# Designing a minibinder against an archaeal PPC domain

This site asks a binder to handle two kinds of chemistry at once. A greasy run of phenylalanines and leucines lies beside lysines, glutamates and loop backbone, so covering the nonpolar surface risks burying polar groups without partners. The target is a PPC domain-containing protein from unclassified Theionarchaea, possibly one domain of it, and the binder has 69 residues. All structures and binding outcomes here are computed predictions, not assay results.

Target sequence: MSNIYIFFFLLLAMKYIRDKNLVVVRLFKGEEFTESIKSLCEKEHFSSGRIQAIGAVKKAVLGYFDVQEKEYVHFECQGEVASCMGNIAQKGEDIVVHAHAVIADKNGNCKGGHIVTAEVSATIELFIDIQFELQRTFDQDTELYLLNL

Starting binder: NLTPKQQKAFEIMLKALKKLSPEAMQEWLEQAKKAQESGFTEEGMQDAAAVLRANSKQFTKDMLELQNQ

Structure prediction before any mutation:
Amino acid sequence: MSNIYIFFFLLLAMKYIRDKNLVVVRLFKGEEFTESIKSLCEKEHFSSGRIQAIGAVKKAVLGYFDVQEKEYVHFECQGEVASCMGNIAQKGEDIVVHAHAVIADKNGNCKGGHIVTAEVSATIELFIDIQFELQRTFDQDTELYLLNL
Amino acid sequence: NLTPKQQKAFEIMLKALKKLSPEAMQEWLEQAKKAQESGFTEEGMQDAAAVLRANSKQFTKDMLELQNQ
Repeated sequence: MSNIYIFFFLLLAMKYIRDKNLVVVRLFKGEEFTESIKSLCEKEHFSSGRIQAIGAVKKAVLGYFDVQEKEYVHFECQGEVASCMGNIAQKGEDIVVHAHAVIADKNGNCKGGHIVTAEVSATIELFIDIQFELQRTFDQDTELYLLNL
Repeated sequence: NLTPKQQKAFEIMLKALKKLSPEAMQEWLEQAKKAQESGFTEEGMQDAAAVLRANSKQFTKDMLELQNQ
């Protein structure tokens, strides 16, 4: 029995199909949502778009922006991704994935917020609609990088 | 016996393993052992691969590049 064949079955990364400006993606268990999308943007040479996703996560860090303190409050959760939507834009030369999710636990209780990180548990299935170039710039009032429209 | 693509995939895995923290390496070894004990089911193999994916951003990038060649 050759152990080397086992390694080949362990070496999969996300799968996707692209048709012009539509990309359909399946993220694999263990992949991180934000970094995976950034890697896909680099591979397929796009930097702006819309994201819709469903699936499941086992370690998610979500954020809530405290408007008064102008800081994020973070919390962890896991479960079913009942809703996820967001966008992709540039901040200078960097690609920024800005997405919010609603995550339901085993009892159906939901937590929602800005995705900081999310580790895929079973799968995440997502659609990306590639858009014209979008930039984020610093906004003095919120102290956030917002879409420069 | 390995194709050039299979050889490259193996090298990507080794690169990722070398950079794991001691805790992540232990988790990978545990999952690899479980995969072997289960007869290399798809679920078991994916659990082992998930450790690399969760602990190596470069692994995901490298595998993504390789899969389209």

Mutations are always in the binder. Each mutant is compared with the parent sequence, the best design up to that point, and replaces it only if predicted to improve on it.

## F10Q and Q67Y

F10Q with Q67Y is predicted to diminish binding. Position 10, in helix 1, trades an aromatic contact with target F7 for a glutamine against F8. Near the binder's C-terminus, Q67 hydrogen-bonds to the backbone of target A13 and M14, whereas tyrosine simply rests against L12. Either loss could be responsible.

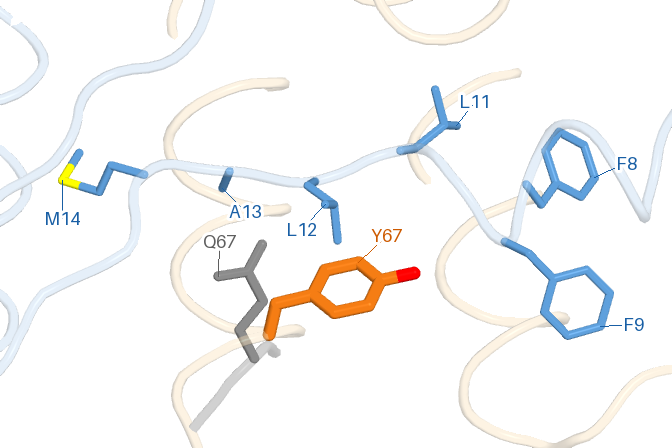
Q67Y near target L12, A13 and M14, with the old side chain gray, the new one orange and target residues blue. Here and below, any dashes link polar atoms that lie close in one sampled model; the text goes by what most predictions agree on, which may be fewer bonds.

## F10V, M45D, L64M and N68M

With F10V, M45D, L64M and N68M, the modelled interaction gets much weaker, and no reliable pose emerges. In the parent, M45 lies against target F9 and L10, an unlikely home for aspartate's charge. Methionine also cannot reproduce N68's hydrogen bond to target Y16.

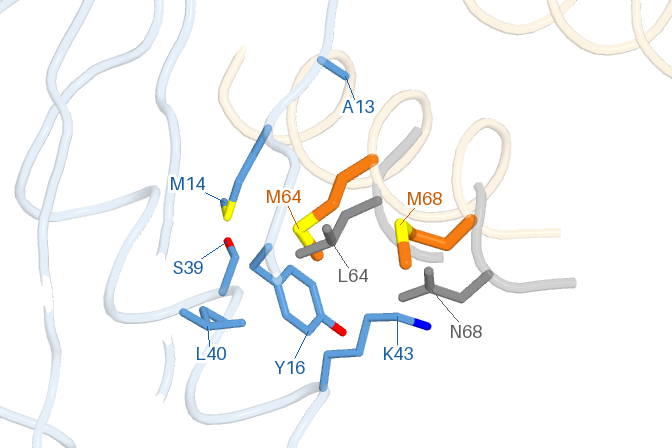
L64M and N68M near target M14, Y16, S39 and K43.

## F10L, L14M, A54E and F59Y

F10L, L14M, A54E and F59Y leave predicted binding about the same. The pose shifts, positions 10 and 59 only graze the target, and position 14 still has no steady partner. In helix 3, the new E54 forms a salt bridge with target K58 but approaches the like charge of E119, so the two effects may cancel.

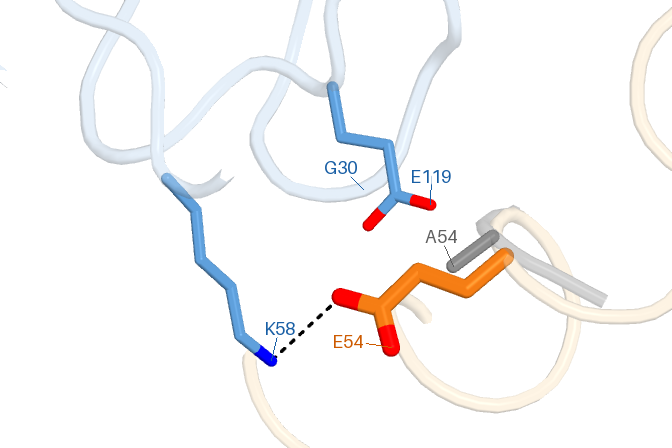
A54E with target G30, K58 and E119.

## Q6Y, R53K, K61A and Q67H

The mutant carrying Q6Y, R53K, K61A and Q67H is predicted to bind far more weakly and cannot be placed with confidence. It disturbs several polar links: R53's hydrogen bonds to the backbone of target L12 and K29, K61's salt bridge with target E42, and Q67's bonds to the target backbone. Their individual costs cannot be separated.

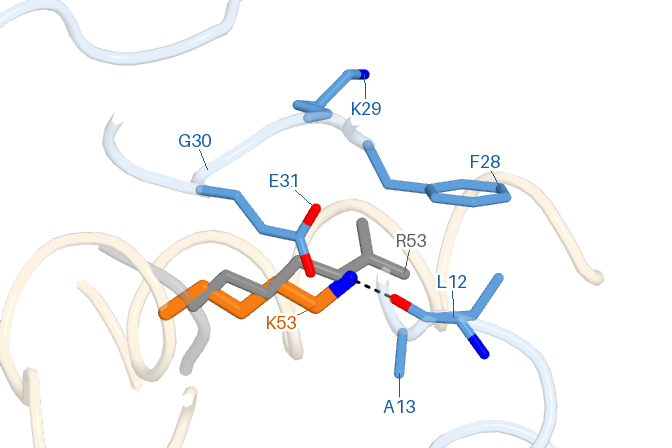
R53K beside target L12, F28, K29, G30 and E31.

## R53K and F59Y

Pairing R53K with F59Y is computed to be unfavorable, again without a dependable pose. F59, in helix 4, contacts target L11 in the parent, but F59Y has already appeared in a neutral mutant, so suspicion falls on R53K. Arginine's broad guanidinium group can span two backbone carbonyls, which lysine's single amine would probably do less well.

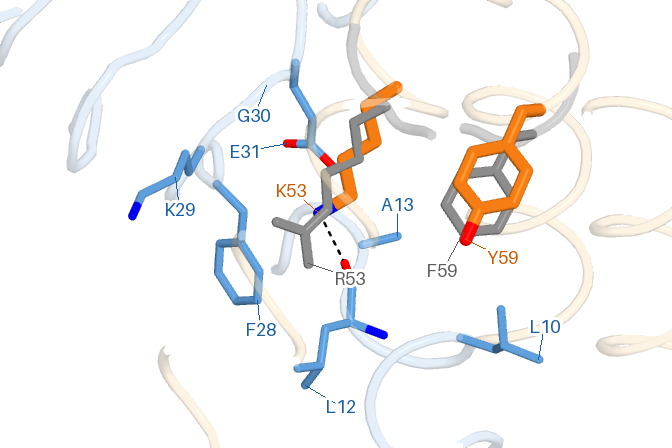
R53K and F59Y near target L10, L12, K29 and G30.

## D47W, A49Y, A54N and F59M

D47W, A49Y, A54N and F59M are predicted to diminish binding sharply, leaving the pose uncertain. Tryptophan removes D47's salt bridge to target K29. Larger side chains may also crowd the places where binder A49 meets target L10 and binder A54 meets target G30.

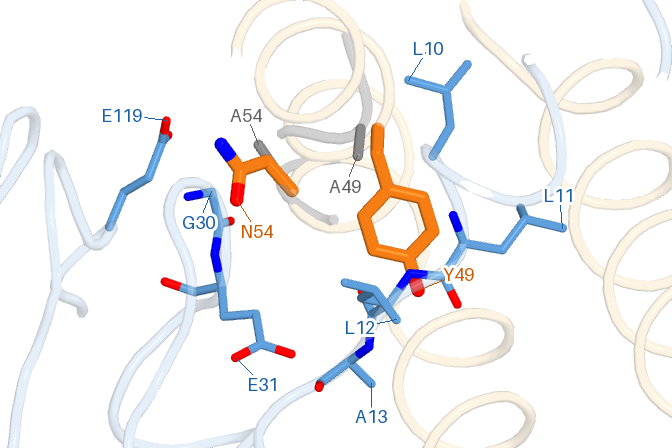
A54N and A49Y, laid onto the parent's pose, near target L10, G30 and E119.

## Q46Y and T60S

With Q46Y and T60S, the modelled interaction gets stronger. Q46, in helix 3, only brushes target F9 and L12, while tyrosine lies against F28 and K29 and hydrogen-bonds to the K29 backbone. Position 60 stays in light contact as the pose shifts. Tyrosine's combination of ring and hydroxyl is the likelier source of the gain, and both mutations enter the parent sequence.

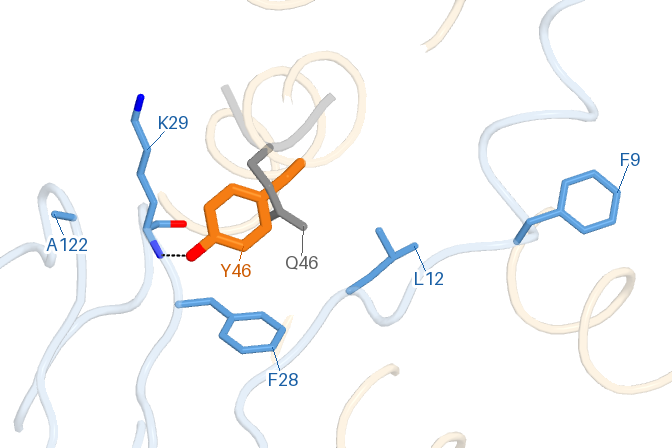
Q46Y with target F9, L12, F28 and K29.

## Q6F, A35S, L64H and E65Q

The set Q6F, A35S, L64H and E65Q is computed to be highly unfavorable and yields no trustworthy pose. Binder positions 6 and 35 have no steady contacts to lose. In helix 4, however, L64 nestles among target M14, Y16, S39 and K43, where a polar ring may fit poorly, and E65Q removes a salt bridge to target K43.

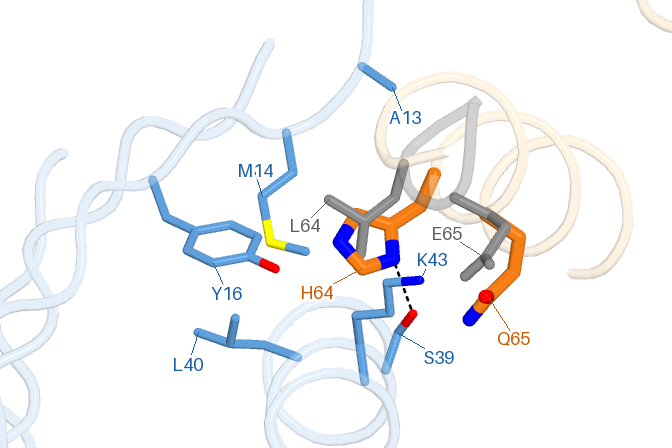
L64H and E65Q near target M14, Y16, S39 and K43.

## E42Q, Y46V, S60A and M63F

Combining E42Q, Y46V, S60A and M63F makes the modelled interaction far weaker, with no settled pose. Valine lacks both the reach and the hydroxyl that Y46 offers target F28 and K29. M63F also changes a contact with target L12, while binder positions 42 and 60 have little or no contact in the parent.

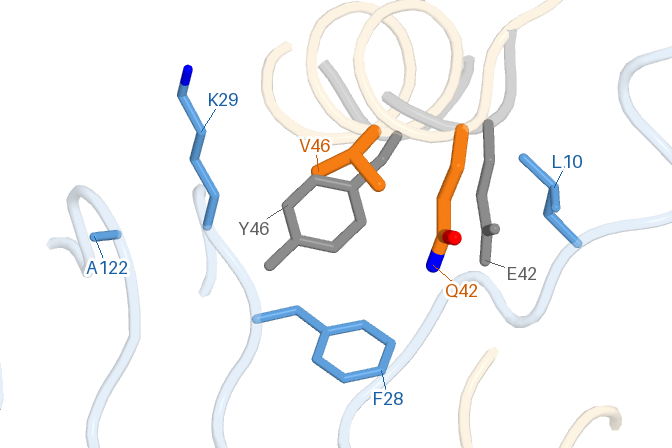
Y46V and E42Q, laid onto the parent's pose, near target L10, F28 and K29.

## M13Y and K57I

M13Y with K57I is predicted to boost binding, and both are carried forward. The contacts do not explain why. In helix 1, Y13 loses methionine's contact with target F8 and finds no steady replacement. In helix 4, I57 still touches target E35 but gives up lysine's salt bridge to it.

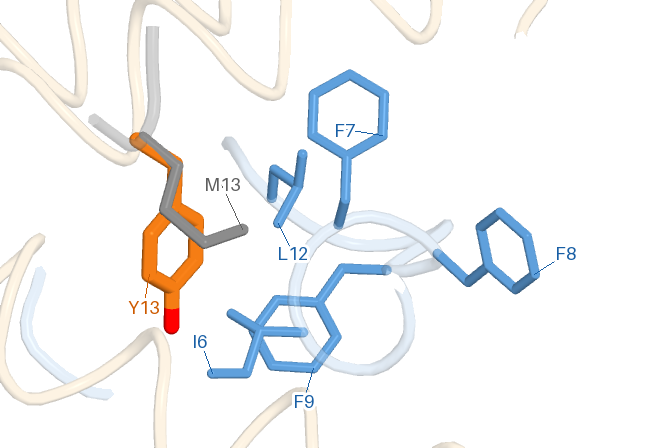
M13Y near target F7, F8, F9 and L12.

## F40M and M63K

The F40M and M63K mutant is predicted to bind much more weakly, and its placement is unresolved. F40, in a loop, has no steady target contact in the parent, though it could support the binder's fold. M63K puts a charge where methionine meets target L12, a plausible penalty.

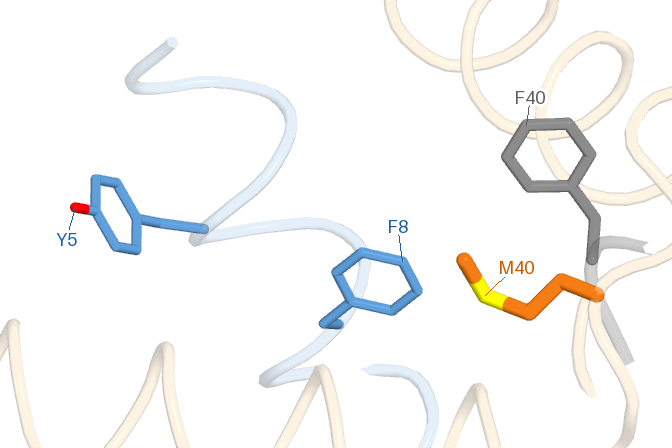
F40M with target Y5 and F8.

## Q6E, T41S, A54S and N68P

Together, Q6E, T41S, A54S and N68P are computed to be favorable, and all four join the parent sequence. S54 keeps the backbone hydrogen bond to target G30 and adds a bond to E119, suggesting that a small hydroxyl suits this spot. E6 contacts target F9, S41 has no steady partner, and P68 gives up the bond to target Y16. Binder Y13 and L64 also gain contacts with target L12 and L40, respectively, so the credit cannot go to one mutation.

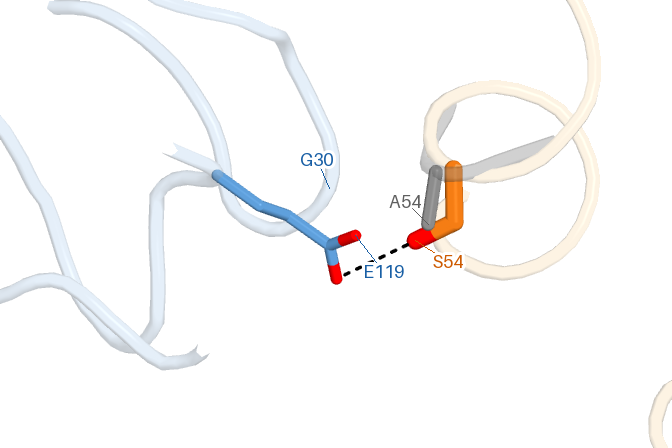
A54S with target G30 and E119.

## Y13A, F59M, K61H and L64K

Y13A, F59M, K61H and L64K are predicted to diminish binding greatly, and no convincing pose remains. Alanine removes a ring that now covers target F7, F8 and L12. Histidine is unlikely to keep K61's salt bridge with target E42, and L64K brings a positive charge next to target K43.

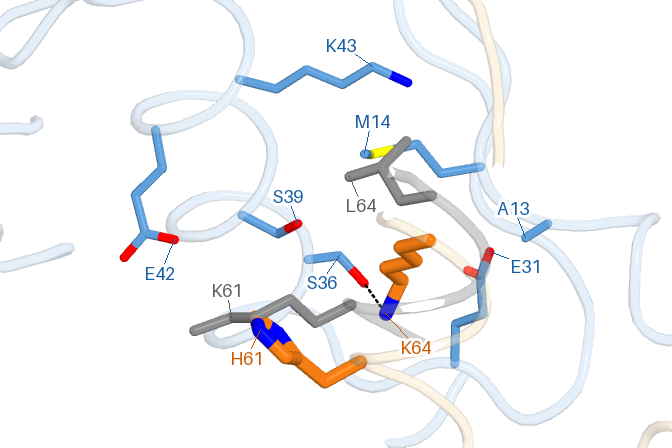
L64K and K61H near target M14, S39, E42 and K43.

## Y46Q and S60M

Under Y46Q and S60M, the modelled interaction gets much weaker. Back at glutamine, position 46 loses its hydrogen bond to target K29 and only skims F9, L12 and F28. M60 adds contacts with target E31, S36 and S39, while the binder's N-terminal region loses several. The result supports a role for tyrosine, although methionine's bulk may also hurt.

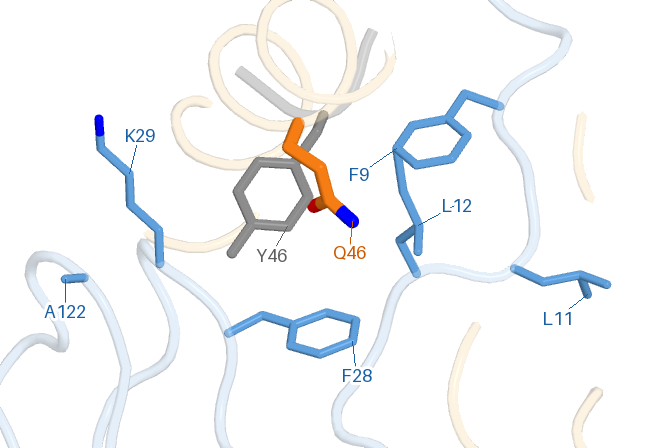
Y46Q with target L11, L12, F28 and K29.

## Y13F and Q67H

With Y13F and Q67H, the binder is predicted to bind far more weakly. The pose shifts, and F13 meets target F7 and L11 instead of F7, F8 and L12. H67 keeps a backbone bond to target K43 but loses the bonds to A13 and M14. That loss echoes Q67Y, though the missing hydroxyl at binder position 13 may matter too.

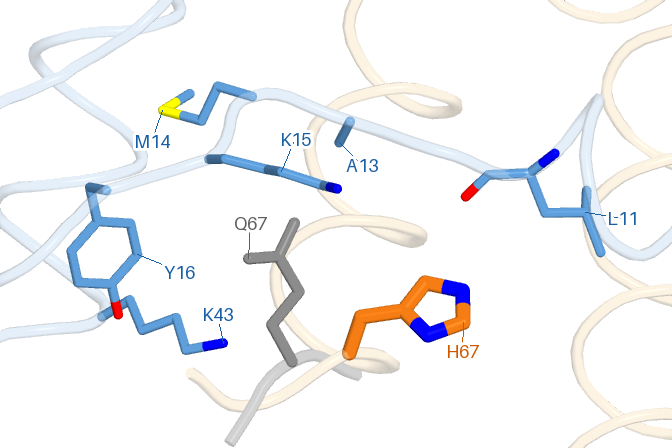
Q67H near target A13, M14 and K43.

## K5R and E65D

K5R and E65D make little difference to predicted binding, so the parent sequence stays. Binder position 5 has no steady target contact with either side chain. The shorter D65 retains only a light touch on target K43, suggesting that the fuller contact adds little.

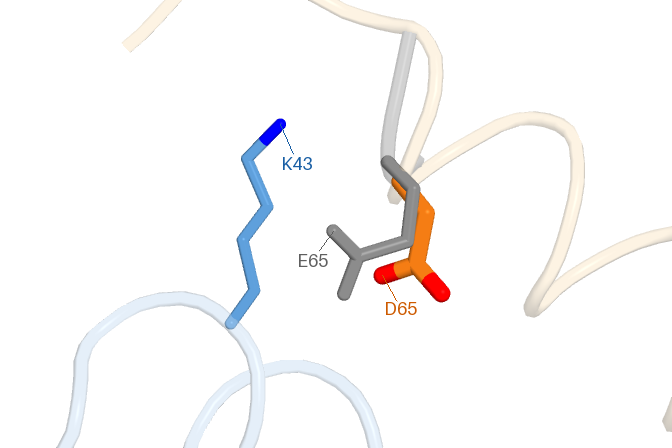
E65D with target K43.

## What this target wants from a binder

The best design carries Q6E, M13Y, T41S, Q46Y, A54S, K57I, T60S and N68P. It is predicted to bind far more tightly than the starting binder, with a confidently modelled interface.

Final binder: NLTPKEQKAFEIYLKALKKLSPEAMQEWLEQAKKAQESGFSEEGMYDAAAVLRSNSIQFSKDMLELQPQ

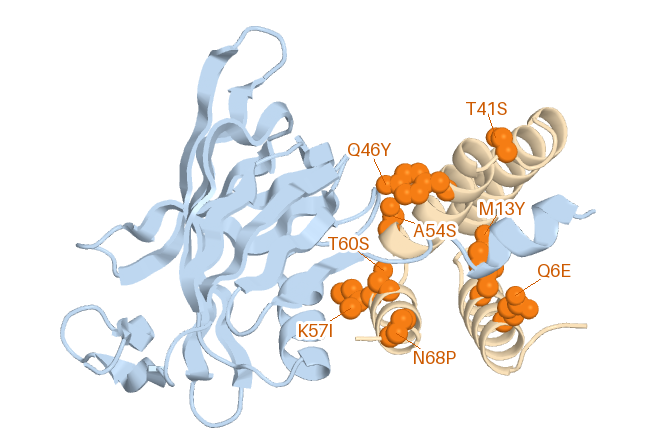
The final complex, with the target pale blue, the binder pale orange and side chains that differ from the start as orange spheres.

The predictions favor nonpolar cover for the greasy stretch and hydrogen bonds to the neighboring backbone. Because mutations come in groups, preferences at single positions remain inferences.

In helix 3, they favor tyrosine at 46 against target L11, F28 and K29, and arginine at 53 for the backbone of target L11, L12 and K29. A small serine at 54 reaches target E119. Binder L2, F10, Y13, M45 and M63 cover the target's hydrophobic segment from Y5 to L12. Toward the C-terminus, leucine suits position 64, among target M14, Y16 and L40, and glutamine suits position 67, bonding to the backbone of target A13 and M14.

The salt bridges from binder D47 to target K29 and from binder K61 to target E42 look worth keeping, while the one from position 57 appears dispensable. Positions 5 and 65 tolerate conservative changes. The predictions argue against charges at 45, 63 or 64, lysine at 53, smaller side chains at 46, and rings at 67.